Designing a nanobody against a pentatricopeptide repeat-containing protein

The target is a pentatricopeptide repeat-containing protein from Pentapetalae, possibly a single domain of it: MKQVVQKARLTPRPVIVMKVMATLRANREIWKAVELIEFLERKGIPVGFESYELVVEGCLECCEYVLTGKVIVAMTERGFIPYIRVRQKVVEGLVNVNEFKLAYSVRESFAELGS

The starting nanobody, numbered sequentially along its chain, is: QVQLVESGGGLVQAGGSLRLSCAVSGRTSSLRRMGWFRQAPGKEREFVATISRRSSLTLYADSVKGRFTISRDTAKNMVFLQMNSLKIEDTALYYCAVSRYIWILEVDPAGYVDYWGQGTQVTVSS

Co-folded model of the target and the binder:
Amino acid sequence: MKQVVQKARLTPRPVIVMKVMATLRANREIWKAVELIEFLERKGIPVGFESYELVVEGCLECCEYVLTGKVIVAMTERGFIPYIRVRQKVVEGLVNVNEFKLAYSVRESFAELGS
Amino acid sequence: QVQLVESGGGLVQAGGSLRLSCAVSGRTSSLRRMGWFRQAPGKEREFVATISRRSSLTLYADSVKGRFTISRDTAKNMVFLQMNSLKIEDTALYYCAVSRYIWILEVDPAGYVDYWGQGTQVTVSS
């Protein structure tokens, strides 16, 4: 994906981005999936709700709670609302690994969307 | 277009404090991050701090953690940098910066900046 975007200067369609994210999640290559989100966002290529959701679920499956929290904040900055189960699991995971400041920031990002 | 106007720079003794302000105007609806960078003479521009427009998430360079505080007033489209316990090495031209883009892994934050201010000089004397 990244090489095609750089070399060919193509804007991949949202469904293609989603399929790549689903594949990366299935292979547990979740750090690569987050790198891809960041790359696409840096190039001004919008990353859709479904892609963020796939990556967040993958991060939780891999118990990458700090990474999940950072992706969640990015997700909410796009105006996307994570499912309630995801919101609960990420905060719980962050608390369990003593990441209280990030847990607080994540909870505040949900309140901003709710208001 | 977006316009950025910094203020609050000046001369201060080491150990002192300054508060920088940045007024953001124009087409601001797509902005997601606001922040501060600085450039000392002969050095590359470096990241100082950023704040999310929609959440309380803040990130700081290690060199300023615990001494600087970034904040915002969303209703007025303003961002602030409270600089305490200033050191001589904090001497730099301080730039306000805004971005439509997000970064997650904190690699190359300057690469995400869409608009830069003109800069406000901060000089810390012994």
């Amino acid at each position: 994906m990244k090489q095609v975007v750089q070399k060919a200067r193509l804007t991949p369609r949202p469904v293609i981005v989603m399929k790549v994210m689903a594949t990366l999640r299935a292979n547990r290559e979740i750090w690569k999936a987050v790198e891809l989100i960041e790359f696409l966002e840096r190039k001004g290529i919008p990353v859709g709700f479904e892609s963020y959701e796939l990556v967040v679920e993958g991060c939780l499956e891999c118990c990458e709670y700090v990474l999940t929290g950072k992706v969640i904040v990015a997700m909410t900055e796009r105006g996307f609302i994570p499912y309630i189960r995801v919101r609960q699991k990420v905060v719980e995971g962050l608390v369990n690994v003593n990441e209280f400041k990030l847990a607080y920031s994540v909870r505040e990002s949900f309140a901003e969307l709710g208001s | 277009q977006v316009q950025l106007v910094e203020s609050g720079g000046g001369l201060v003794q080491a150990g002192g404090s300054l508060r920088l302000s940045c007024a953001v105007s124009g087409r601001t609806s797509s902005l997601r991050r606001m922040g501060w960078f600085r450039q000392a003479p002969g050095k590359e521009r470096e990241f100082v701090a950023t704040i999310s427009r929609r959440s309380s998430l803040t990130l700081y360079a290690d060199s300023v953690k615990g001494r600087f505080t970034i904040s915002r007033d969303t209703a007025k489209n303003m961002v602030f940098l409270q600089m305490n316990s200033l050191k001589i090495e904090d001497t730099a031209l301080y730039y306000c910066a805004v971005s439509r883009y997000i970064w997650i892994l904190e690699v190359d934050p300057a690469g995400y900046v869409d608009y830069w201010g003109q800069g406000t000089q901060v000089t810390v004397s012994s």

Every structure here is modeled, and every effect on binding is a prediction rather than a measurement.

In the nanobody's CDR3 loop, Tyr101 rests against target Glu41. What does Tyr101Val do?

Prediction: Binding is about the same, and the starting design remains the baseline. Valine touches target Glu41 and Arg42, so the aromatic ring seems dispensable.

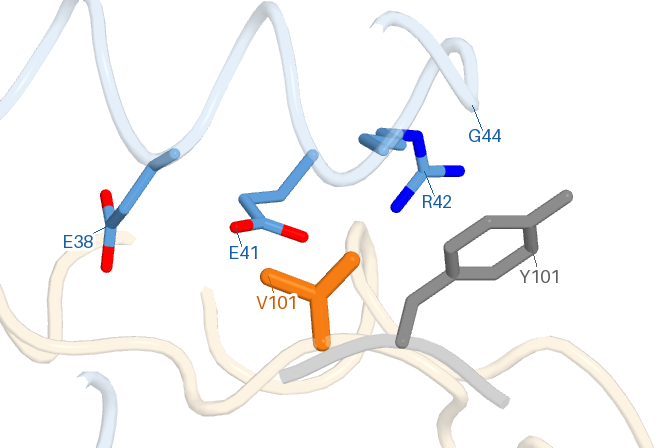
Tyr101Val near target Glu41 and Arg42, with the old side chain gray, the new one orange and target residues blue. Dashes in these pictures mark polar contacts in a single prediction; the text counts only contacts that most of the models share.

Asp108, also in CDR3, has no lasting contact with the target. Does Asp108Leu matter?

Prediction: Binding is stronger, and this variant becomes the baseline. Leucine makes no lasting contact either, and packing elsewhere shifts, with nanobody Ile102 reaching target Arg78. The contacts do not explain the gain, though removing a negative charge may help near a glutamate-rich surface.

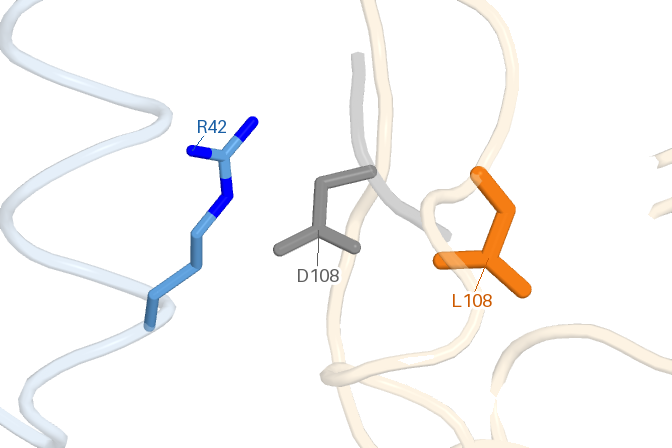
Asp108Leu near target Arg42.

Next along the loop, Pro109 also stays clear of the target. What follows from Pro109Ser?

Prediction: Binding hardly changes, so proline stays. Serine finds no partner, and the loop apparently does not need proline's rigidity.

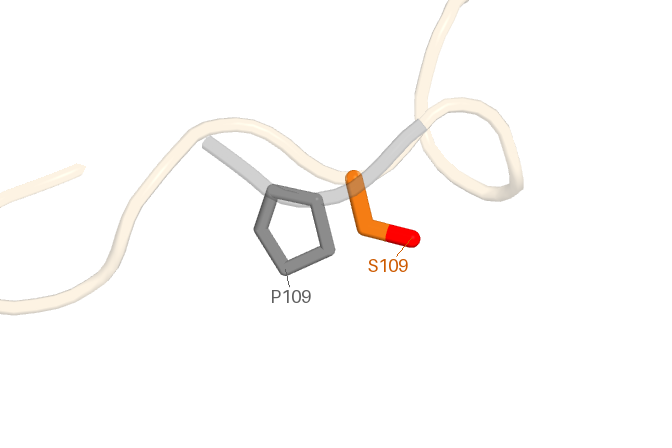
Pro109Ser, with no target residue close enough to show.

In the baseline, nanobody Tyr101 now leans on target Arg42. How does Tyr101His fare?

Prediction: There is no real difference, and tyrosine is kept. Histidine only grazes target Glu41 and Arg42, again suggesting that this side chain contributes little.

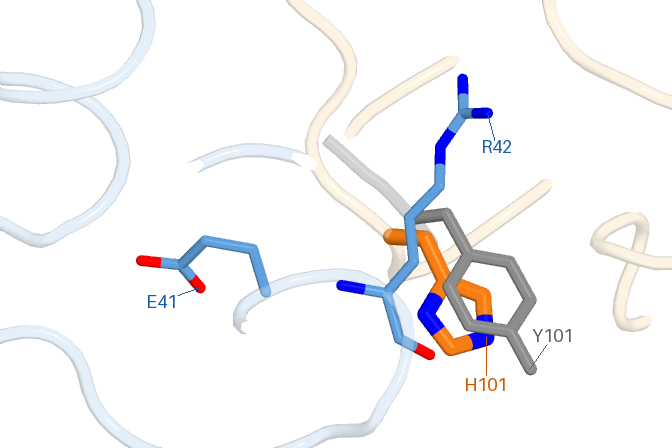
Tyr101His beside target Glu41 and Arg42.

Ile102 in CDR3 sits against target Ala74 and Arg78. What happens with Ile102Arg?

Prediction: Binding is far weaker, and the replacement is dropped. No reliable bound arrangement emerges. A long, positive side chain may fit poorly against alanine and be repelled by target Arg78, despite the glutamates nearby.

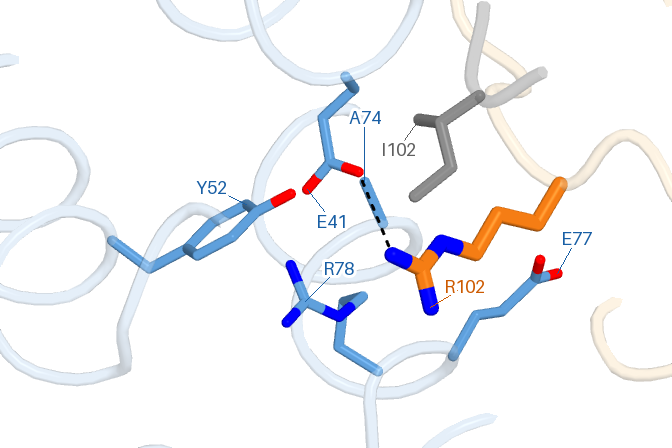
Ile102Arg among target Glu41, Tyr52, Ala74, Glu77 and Arg78.

Arg33 in CDR1 forms a salt bridge with target Glu77. What is the effect of Arg33Met?

Prediction: Weaker binding leaves the baseline as it is. The complex cannot be modeled with confidence. Methionine is long but uncharged, so the lost salt bridge is the likely cause.

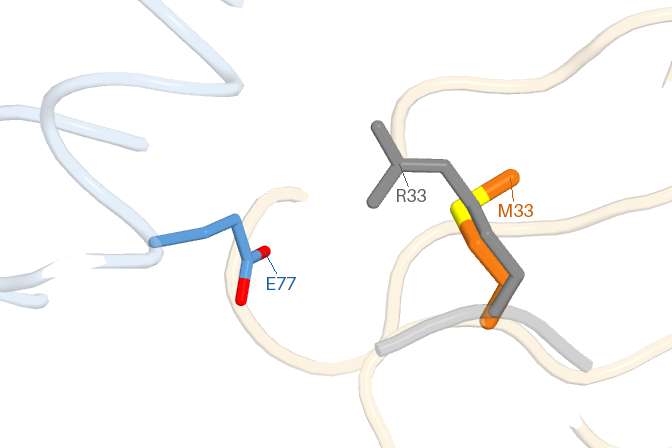
Arg33Met beside target Glu77.

Leu105 in CDR3 lies against target Trp31, Val34 and Glu35, while its backbone hydrogen-bonds to target Glu38. What does Leu105Ala bring?

Prediction: Binding is weaker, so leucine stays. Alanine keeps the backbone bond and touches target Trp31, but no longer reaches Val34 or Glu35. It is probably too small to cover this largely nonpolar patch.

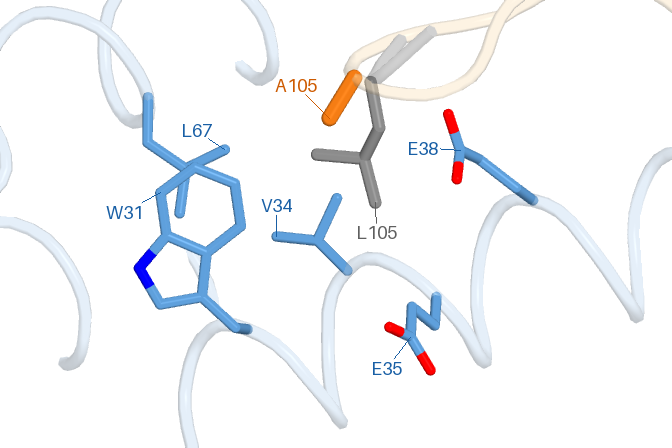
Leu105Ala facing target Trp31, Val34, Glu35, Glu38 and Leu67.

Tyr112 in CDR3 rests on target Arg42. Where does Tyr112Gly lead?

Prediction: Binding is essentially unchanged, and tyrosine is retained. Glycine loses the contact, which seems to count for little in this baseline.

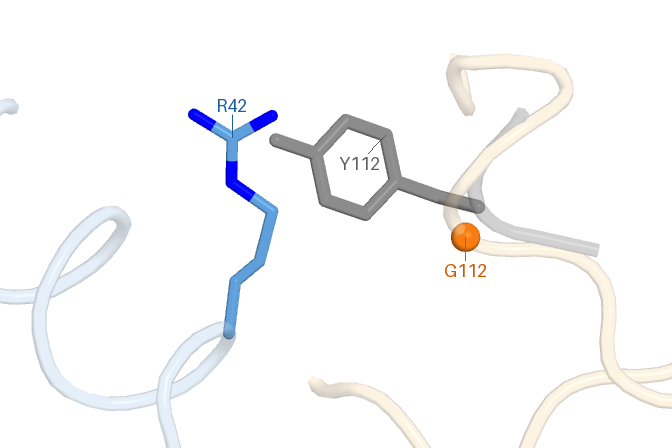
Tyr112Gly near target Arg42.

Nanobody Ile102 still touches target Ala74 and Arg78. How does Ile102Leu compare?

Prediction: The two bind about equally, and isoleucine stays. Leucine touches target Glu41 and Ala74, and its backbone hydrogen-bonds to target Arg42. Nanobody Arg32 gains salt bridges to target Glu41 and Glu77, without net benefit. Unlike arginine, a nonpolar side chain of similar size appears to fit.

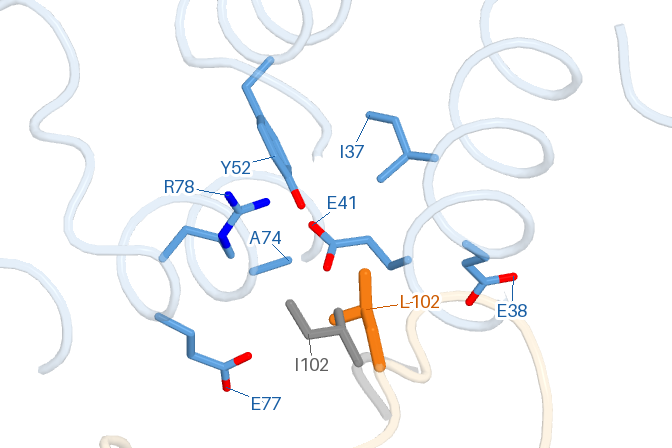
Ile102Leu among target Glu41, Ala74, Glu77 and Arg78.

Ser52 in CDR2 hydrogen-bonds to target Glu77. What comes of Ser52His?

Prediction: Binding becomes far weaker, and serine is kept. The model gives no trustworthy placement on the target. Histidine can form hydrogen bonds too, but its ring probably needs more room than this site offers.

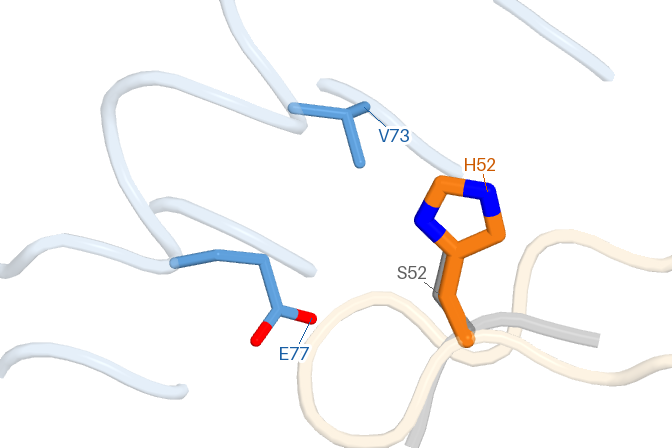
Ser52His beside target Val73 and Glu77.

Trp103 in CDR3 lies against target Glu38 and Arg42. What does Trp103Ser change?

Prediction: Binding is stronger, and the replacement joins Asp108Leu in the baseline. Serine hydrogen-bonds to target Arg42, as does the backbone of nanobody Ile102, while nanobody Arg32 gains a salt bridge to target Glu41. Those last two contacts also appear with Ile102Leu, so the likelier benefit is a small polar group suiting this charged spot better than a bulky ring.

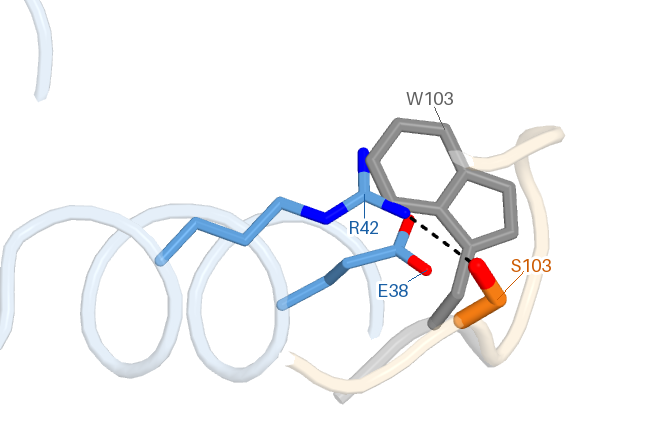
Trp103Ser beside target Glu38 and Arg42.

In this baseline, nanobody Tyr112 still rests on target Arg42. How does Tyr112Glu perform?

Prediction: Far weaker binding means that tyrosine stays. Glutamate only brushes target Arg42 and forms no salt bridge. The bonds from nanobody Arg32 to target Glu41 and from the Ile102 backbone to target Arg42 disappear. Since glycine is tolerated in the earlier baseline, the added negative charge may matter more than the missing ring.

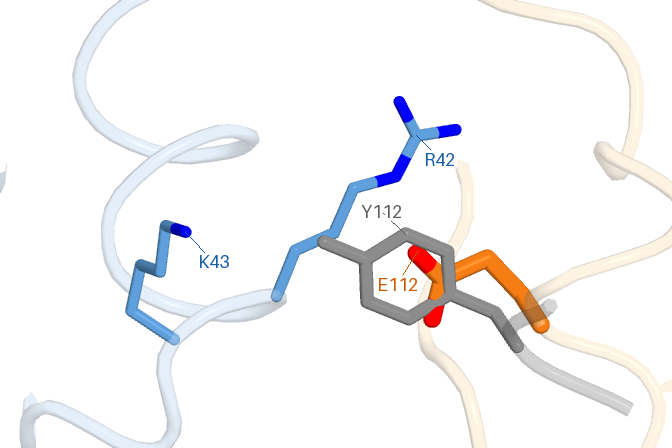
Tyr112Glu near target Arg42 and Lys43.

And what about Tyr112Phe, which removes only the hydroxyl from the ring touching target Arg42?

Prediction: Binding is weaker, and the baseline stands. Phenylalanine keeps the contact, but nanobody Arg32 loses its salt bridge to target Glu41 and its packing against Arg78. Tyrosine may matter more once Ser103 is present, though the contacts do not reveal why.

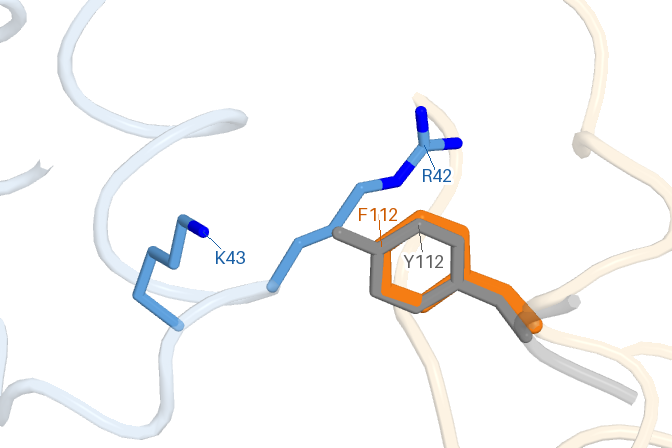
Tyr112Phe near target Arg42 and Lys43.

Nanobody Leu105 continues to cover target Trp31, Val34 and Glu35. What results from Leu105Ser?

Prediction: Binding is weaker, so the replacement is set aside. Serine adds a hydrogen bond to target Glu38 but, like alanine, loses target Val34 and Glu35. Nanobody Glu106 also sits close to the like-charged target Glu35, and nanobody Ser52 loses its bond to target Glu77. The new hydrogen bond apparently cannot make up for the lost packing.

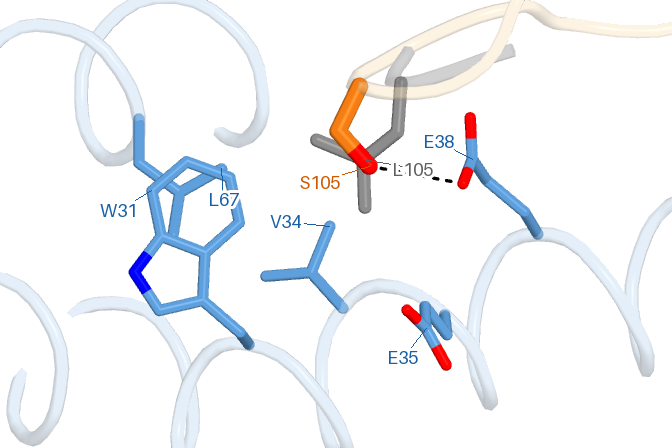
Leu105Ser facing target Trp31, Val34, Glu35, Glu38 and Leu67.

Back in CDR2, Ser52 hydrogen-bonds to target Glu77 in the baseline. What does Ser52Trp do?

Prediction: Binding is far weaker, and serine remains. As with histidine, no convincing complex forms, which supports the idea that a ring crowds this site.

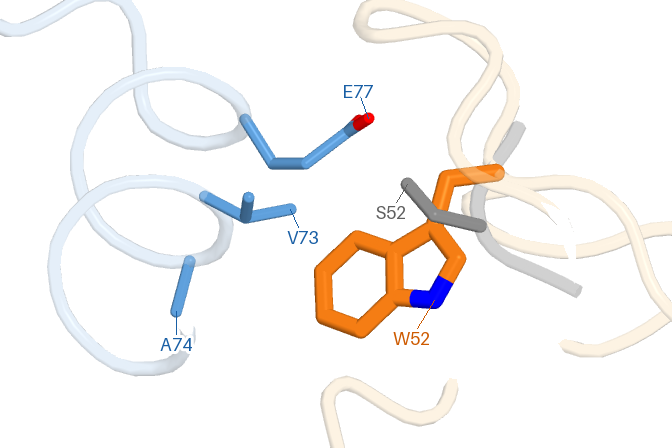
Ser52Trp beside target Val73, Ala74 and Glu77.

With nanobody Leu105 against target Trp31, Val34 and Glu35, what difference does Leu105Ile make?

Prediction: Binding is stronger, and this variant becomes the baseline. Isoleucine keeps those contacts and the backbone bond to target Glu38, and also reaches target Leu67. Its branching probably fills the patch better than leucine's, while alanine and serine leave it partly bare.

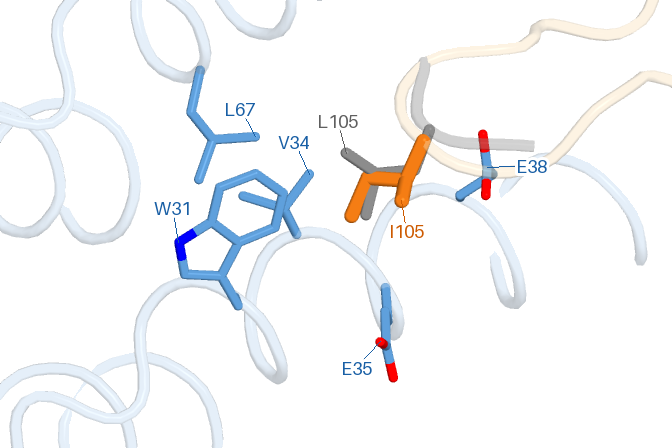
Leu105Ile facing target Trp31, Val34, Glu35, Glu38 and Leu67.

The best design overall carries Trp103Ser + Leu105Ile + Asp108Leu. Its predicted binding is far stronger than the starting nanobody's, and its interface is modeled with moderate confidence.

Its sequence is: QVQLVESGGGLVQAGGSLRLSCAVSGRTSSLRRMGWFRQAPGKEREFVATISRRSSLTLYADSVKGRFTISRDTAKNMVFLQMNSLKIEDTALYYCAVSRYISIIEVLPAGYVDYWGQGTQVTVSS

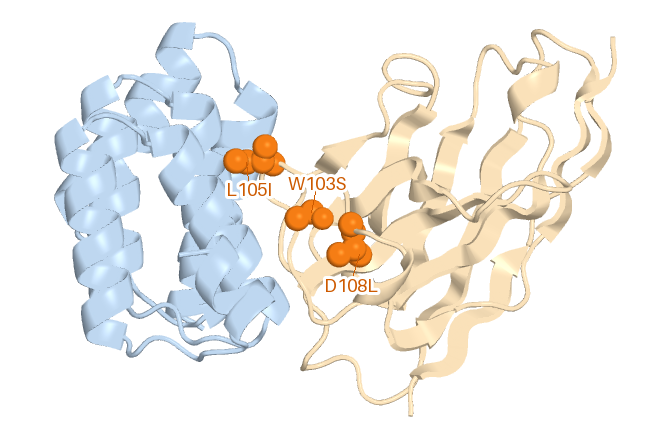
The final complex, with the target pale blue, the nanobody pale orange and the side chains that differ from the start as orange spheres.

Against this target, the predictions favor nonpolar packing supported by well-placed polar groups. In CDR3, they prefer isoleucine at 105 for the patch around target Trp31, Val34 and Leu67, isoleucine or leucine at 102, and serine at 103 facing target Arg42. Leucine is preferred to aspartate at nanobody position 108, although neither makes steady contact. Target Glu77 is best met by nanobody Arg33 and the small Ser52. Nanobody Arg32, Ile104 and Leu57 also contribute contacts, but no variant tests them.

Nanobody positions 101 and 109 tolerate the replacements tried, while tyrosine is the safest choice at 112. On the nanobody, the predictions argue against rings at 52, arginine at 102, small side chains at 105, glutamate or phenylalanine at 112, and losing the positive charge at 33.